# A minibinder interface on a DUF6382 domain-containing protein

A phenylalanine projected from a helix near the N-terminus of the target, a DUF6382 domain-containing protein from Eubacteriales, and a 78-residue helical minibinder was modelled against the surface around it. All structures and all changes in binding described here came from computation, not experiment.

Target sequence: MEILNNDFRLRLKEGSVKEFEKIVLSSGLCELFMPMGFVSCEDGELVSYNCSGYTPLRQCGLKDMRQALEILEKTFLLVSKAGEYLITPSRIMLTLDTIFYDRRTKRVRIAYVPMPQNRMNLQENMVTFIGEVGQQMSGKKREYLENVKKKIKENNYYINDIIHLIEELKRKIS

Starting binder: DFRRLKRRLQDLMYRLFDGKVDEDHFTKIFSSFSEKSVRIALFVFKEFAKRNRLPKLRDELEEFFPEFREEEREDERR

Backbone model:
Amino acid sequence: MEILNNDFRLRLKEGSVKEFEKIVLSSGLCELFMPMGFVSCEDGELVSYNCSGYTPLRQCGLKDMRQALEILEKTFLLVSKAGEYLITPSRIMLTLDTIFYDRRTKRVRIAYVPMPQNRMNLQENMVTFIGEVGQQMSGKKREYLENVKKKIKENNYYINDIIHLIEELKRKIS
Amino acid sequence: DFRRLKRRLQDLMYRLFDGKVDEDHFTKIFSSFSEKSVRIALFVFKEFAKRNRLPKLRDELEEFFPEFREEEREDERR
């Protein structure tokens, strides 16, 4: 996935984004997601995202554990609310390239990219994303997040439990 | 009545998407269904009916949700 001219663009197979999802995501109704535009192509659908003010996490250089935990917490809170807008939480791709951050406001937004079918459940997506954030960080901090992943898996935590855990860990780091 | 409205909305959603939407998708959406979710879904279905020129669906939505009809009248006056 590449960002071109401050716009993030992605080519998707036809039908990957459902029509009701397009209505939500293109209407400005949902502040959780980056505004999206859709253009039909010969071989599918071109999706563009208005990234004004937002930068993908891959480019943010996350070195501070408190900032990383805040971003994780905010991201998972957005995922937990997606169902209210007819977007299934487990369909939300969670990567350093699809989660965007505004350093001025400290807000997170999601570039909605549907997960490949039958790849991962929601917990697996969240755990994988924690690992990707950890890859941005140095040894001890990365190991810390690997231990968070282990705790989530061992206790079979669901999204609300994961959010609570991260909020608790954030409080412990001053 | 919130339960009755939720069930009718679920039925409309299944009908509109011809059962091609993953059952997990619907289950997860409706597990968090709230009054806000109902209003969002009504907006989505209104736009869907408009974009696909489905006046019978629009009429059905107005019958189920009278407050939806009143908003349309105000818009039409302007």

Initially, binder M13, F17, H25 and V44 surrounded that phenylalanine, target F20, while the binder's third helix ran past target E84, Y85, L86 and I23. Each variant was made from, and compared with, the best design so far, called the parent.

## The third helix and the neighbouring loops

With K36E and R51F, at opposite ends of the third helix, computed binding went down. Binder K36 had formed a salt bridge with target E84 and a hydrogen bond to target Y85, while R51 had rested on target I23. Charge repulsion from E84 was plausible, but the variant could not be placed reliably on the target.

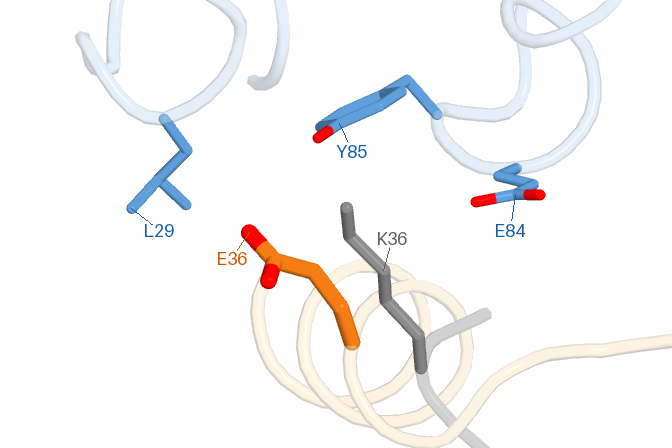
K36E beside target L29, E84 and Y85, with the old side chain gray, the new one orange and target residues blue. Each close-up shows one of several predicted models, with close polar atoms joined by dashes; the text counts only contacts that most of the models share.

K20E, in the loop after the first helix, and A41L, in the third helix, raised computed binding and were carried forward. Where K20 had lacked a steady partner, binder E20 lay against target K18 and E19 and hydrogen-bonded to the E19 backbone, despite the nearby like charge. Binder L41 offered target L86 a larger nonpolar side chain. Either could have helped. Target E84 also exchanged its salt bridge to binder K36 for a hydrogen bond with S34.

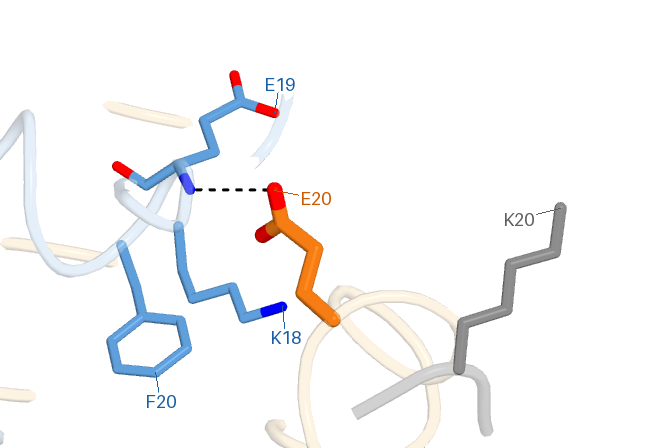
K20E near target K18, E19 and F20, with the old binder superimposed on the new pose.

The third-helix edits S37G and F48Y left computed binding about level, so the parent was retained. Glycine gave up a hydrogen bond to the backbone of target E84, whereas tyrosine reached target I23 as well as E19. The effects may have cancelled, or both may have been small.

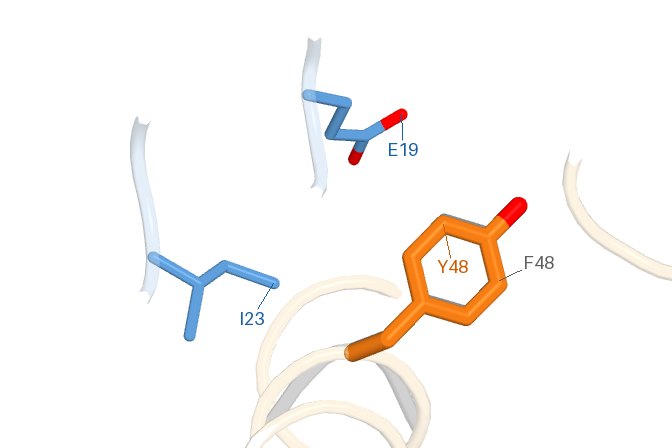
F48Y with target E19 and I23.

Combining the loop edit F33M with F48M sent computed binding far down. Binder F33 had only grazed target L86, and its replacement found no steady partner. M48 met target I23 instead of E19, and binder S34 lost its hydrogen bond. Since tyrosine had been tolerated, position 48 may have favoured an aromatic ring, although F33M could also have been responsible.

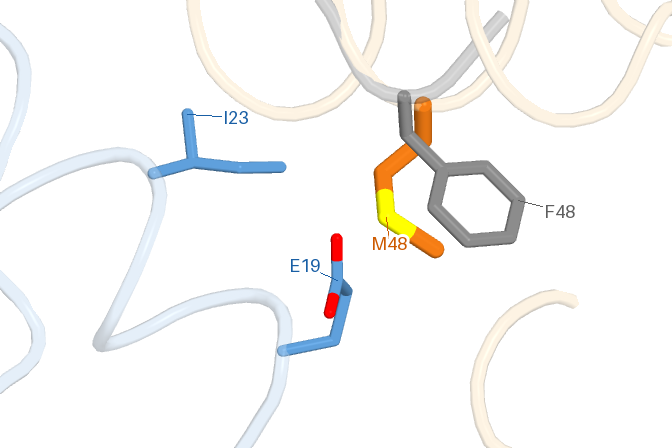
F48M with target E19 and I23.

F43S and R51F together produced a steep fall in computed binding. The ring of binder F43 had spanned target I23, S27 and L29, whereas R51 only brushed target I23 and S26 in this parent. No dependable model of the complex emerged, but serine's inability to cover that largely nonpolar patch seemed the likelier cause.

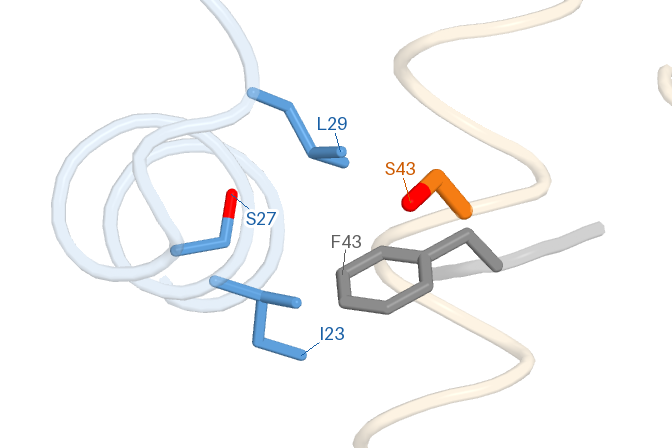
F43S near target I23, S27 and L29, with the variant superimposed on the parent's pose.

## Around target F20 and I23

When F17L in the first helix accompanied E47D in the third, computed binding dropped sharply. Binder F17 had contacted target E19 and F20, and E47 had lain along target I23. Both replacements were smaller and may have fallen short of these partners, though the variant's position was too uncertain to tell.

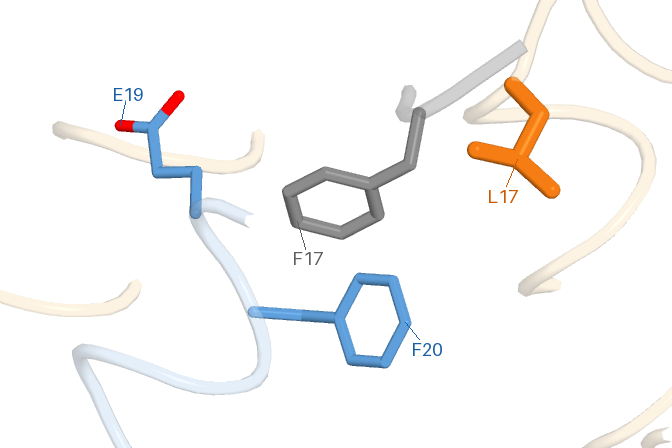
F17L near target E19 and F20, with the variant superimposed on the parent's pose.

E20R, paired with H25D in the second helix, lowered computed binding. Arginine lost the hydrogen bond to the backbone of target E19 and scarcely reached target K18, whose positive charge it shared. Binder H25 had hydrogen-bonded to target T88 and packed against both T88 and R91. The shorter aspartate hardly met either, despite a charge complementary to R91.

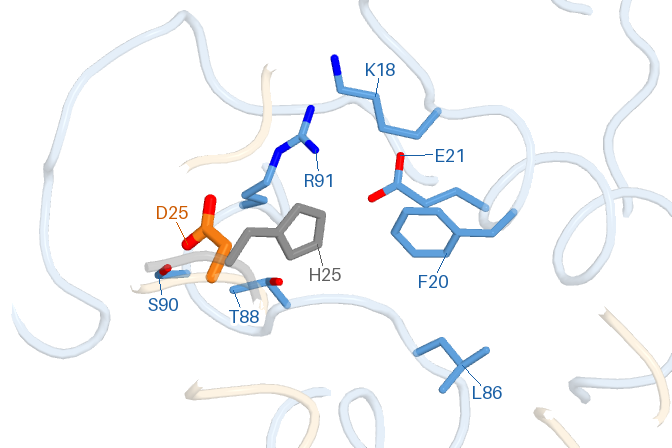
H25D amid target residues including F20, T88 and R91.

The variant carrying F43D and V44T suffered a large loss of computed binding. Aspartate abandoned the patch formed by target I23, S27 and L29. Binder V44 had nestled among target F20, I23 and L86, but the similarly sized threonine merely skimmed target I23 and V24. The binder shifted, probably because polar groups suited this hydrophobic surface poorly.

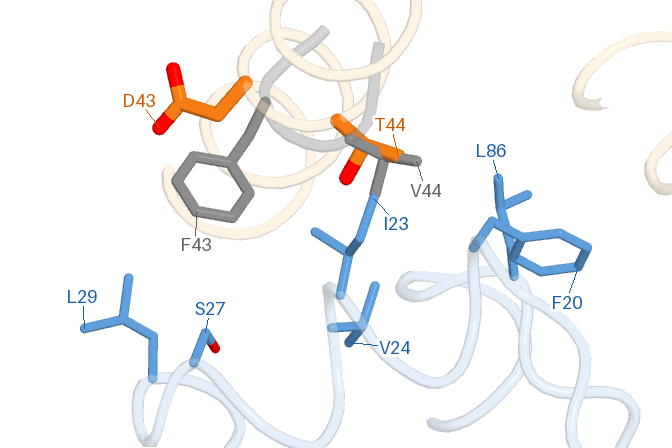
V44T and F43D with target F20, I23, V24, S27, L29 and L86.

With V21L and K36I, computed binding went up, and this variant became the parent. In the binder's loop, V21 had touched only target F20, while the longer leucine also reached target K18 and R91. Binder I36 gave up the hydrogen bond to target Y85 but still lay against E84 and Y85. Binder E20 and F26 also gained contact with target F20. Broader packing was a reasonable explanation, though neither edit was tested alone.

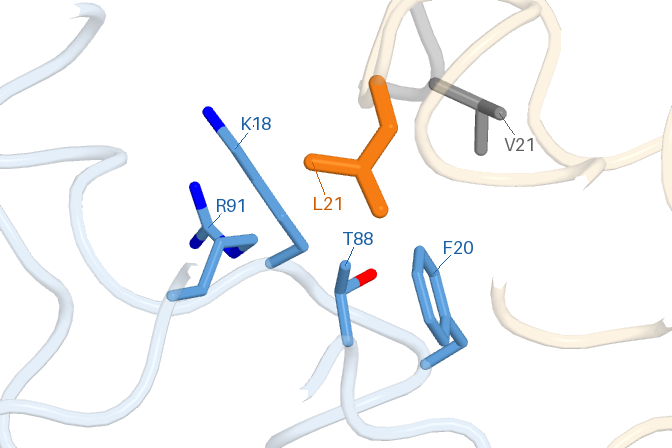
V21L with target K18, F20, T88 and R91.

Enlarging two third-helix residues, through F43W and V44L, reduced computed binding. Tryptophan kept the partners of F43, but leucine traded target L86 for V24. The binder moved, and its M13 and F17 left target F20, suggesting that the extra bulk did not fit the parent's arrangement.

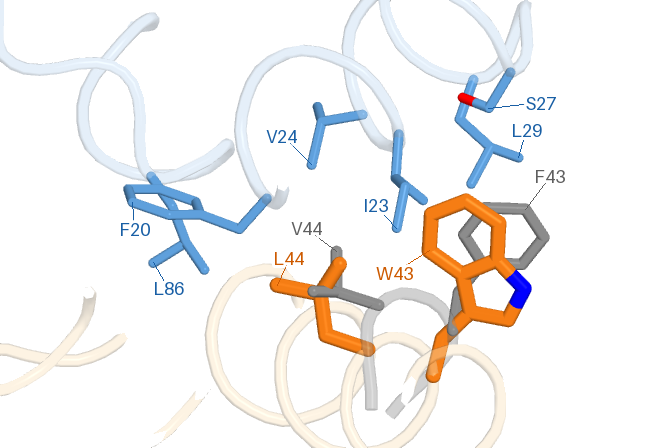
V44L and F43W with target F20, I23, V24, S27, L29 and L86.

## The second helix and the edges of the site

After I29V and R51E, computed binding declined. Binder I29, in the second helix, had bridged target F20, L86 and T88. Valine, one carbon smaller, held no steady contact in the shifted complex. Glutamate at position 51 also lacked a partner, but the arginine had been only marginally engaged.

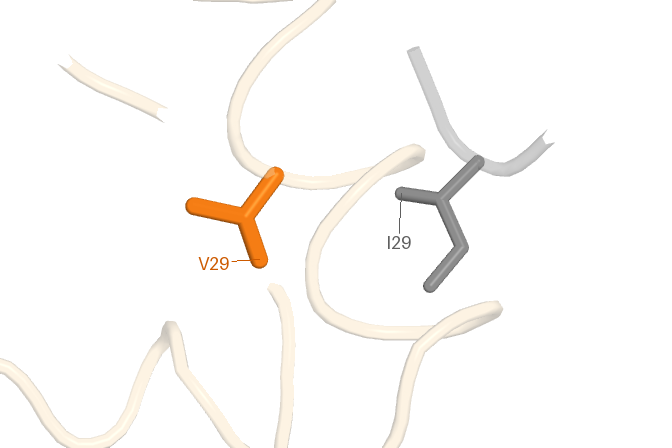
I29V, with the old binder superimposed on the new pose and no target residue near enough to draw.

Pairing R39E with R51E made little difference to computed binding, and the edits were not kept. Binder position 39 had no steady contact before or after, and position 51 lost only its glancing approach to target I23 and S26. This pointed to I29V as the likelier liability in the preceding variant. The binder again shifted, drawing M13 and F17 off target F20, and the contacts did not explain why that was tolerated here.

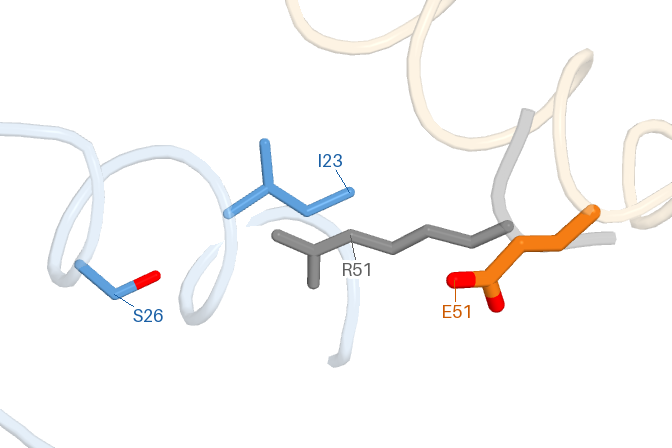
R51E with target I23 and S26.

## Along the target segment from G83 to R91

I36R and I40T, both in the third helix, brought computed binding down. Both positions kept their packing partners and gained hydrogen bonds, arginine to target Y85 and threonine to the backbone of target E84. However, binder E20 and L21 lost contacts with target K18. The new bonds may not have repaid those losses and the cost of taking polar groups out of water.

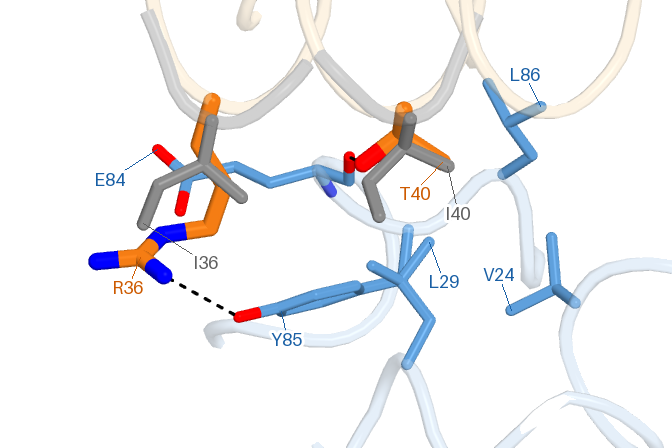
I40T and I36R with target V24, L29, E84, Y85 and L86.

H25F with S37A cut computed binding by a wide margin. Binder H25 had sat against target T88 and R91, but phenylalanine found no lasting contact. The binder shifted, separating its L21 from target K18 and R91, while A37 settled against target E84. A compact, polar ring may have suited position 25 better, although its effect was not isolated.

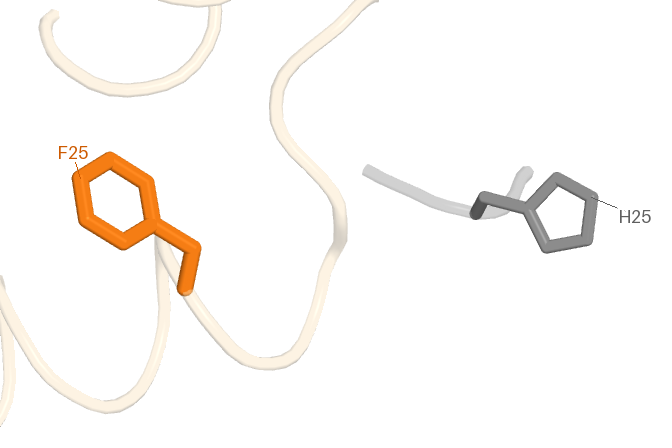
H25F, with the old binder superimposed on the new pose and no target residue within drawing range.

For I36R combined with S37A, computed binding fell. Arginine made a salt bridge with target E84 and a hydrogen bond to target Y85, and alanine packed against E84. These local gains again coincided with the binder's loop losing contacts with target K18 and F20.

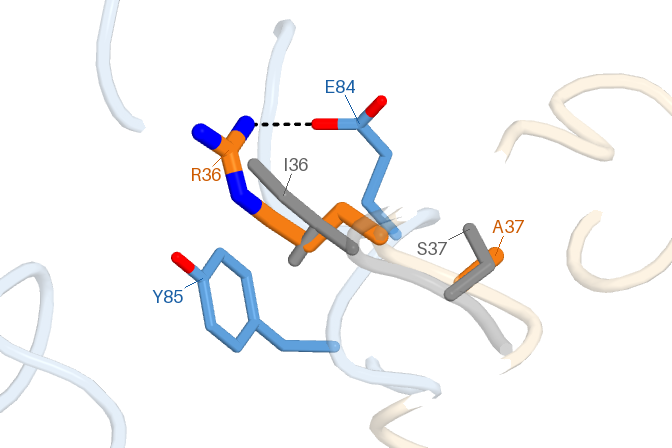
I36R and S37A with target E84 and Y85.

Introducing I36R alongside R58L also moved computed binding down. Position 58, in the fourth helix, engaged the target in neither form. Binder R36 made the same polar interactions as in the previous variant, and the same loop contacts disappeared. The recurring pattern implicated the arginine, perhaps because accommodating it disturbed the loop across the interface.

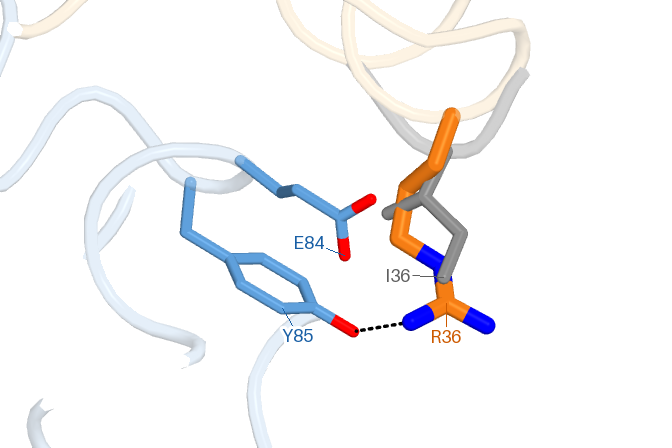
I36R with target E84 and Y85.

The second-helix pair I29V and S32A weakened computed binding. Valine retained target T88 but lost F20 and L86, while alanine, like the serine before it, only grazed target E84. This supported the inference that binder position 29 needed the reach of isoleucine.

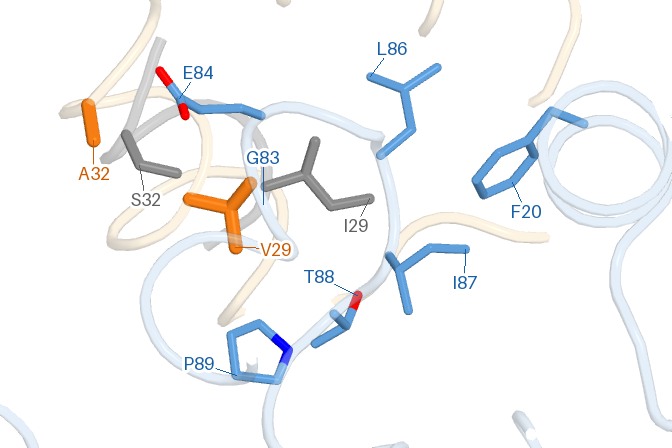
I29V and S32A with target residues including F20, E84, L86 and T88.

With F17W and I29L, computed binding went down. Tryptophan stayed on target F20, but leucine made only faint contact with target G83 and L86, and binder E20 lost its hydrogen bond to target E19. Because leucine and isoleucine are isomers, branching may have mattered as well as size, though the bulkier W17 could have contributed.

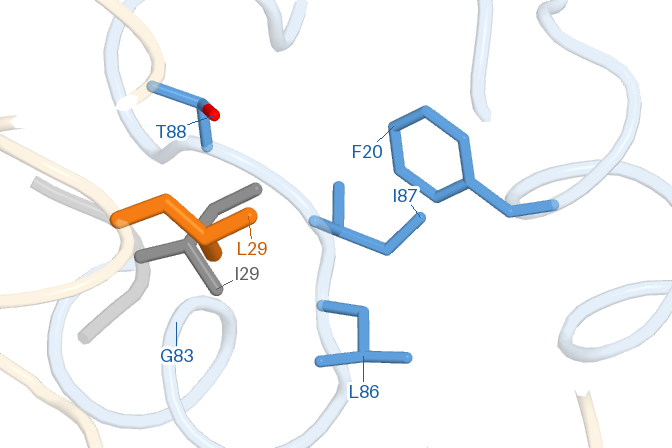
I29L with target F20, G83, L86, I87 and T88.

## The interface as a whole

The best design carried K20E, V21L, K36I and A41L. Its computed binding was far above that of the starting binder, and its interface was predicted with confidence.

Final binder: DFRRLKRRLQDLMYRLFDGELDEDHFTKIFSSFSEISVRILLFVFKEFAKRNRLPKLRDELEEFFPEFREEEREDERR

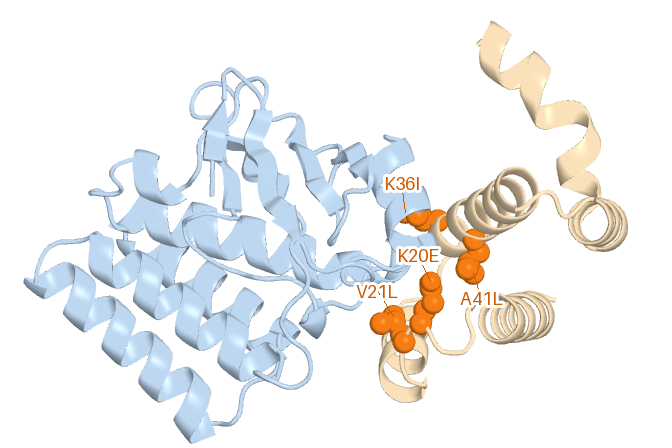
The whole final complex, with the target pale blue, the binder pale orange and side chains that differ from the start as orange spheres.

Because edits came in pairs, the preferences of individual positions remained inferences. The predictions favoured closely fitted nonpolar side chains over target F20, I23, L29 and L86: on the binder, isoleucine at 29 and 40, leucine at 41, phenylalanine at 17 and 43, and valine at 44. Around this core, they favoured binder E20 hydrogen-bonding to the target backbone, L21 reaching target K18 and R91, H25 against target T88, I36 against target Y85, and an aromatic ring at binder position 48.

The predictions disfavoured polar or bulkier replacements at binder positions 43 and 44, valine or leucine at 29, and aspartate or phenylalanine at 25. They also disfavoured arginine at 36, even when it formed a salt bridge. On this surface, computed binding appeared to depend more on side-chain fit than on added charge pairs.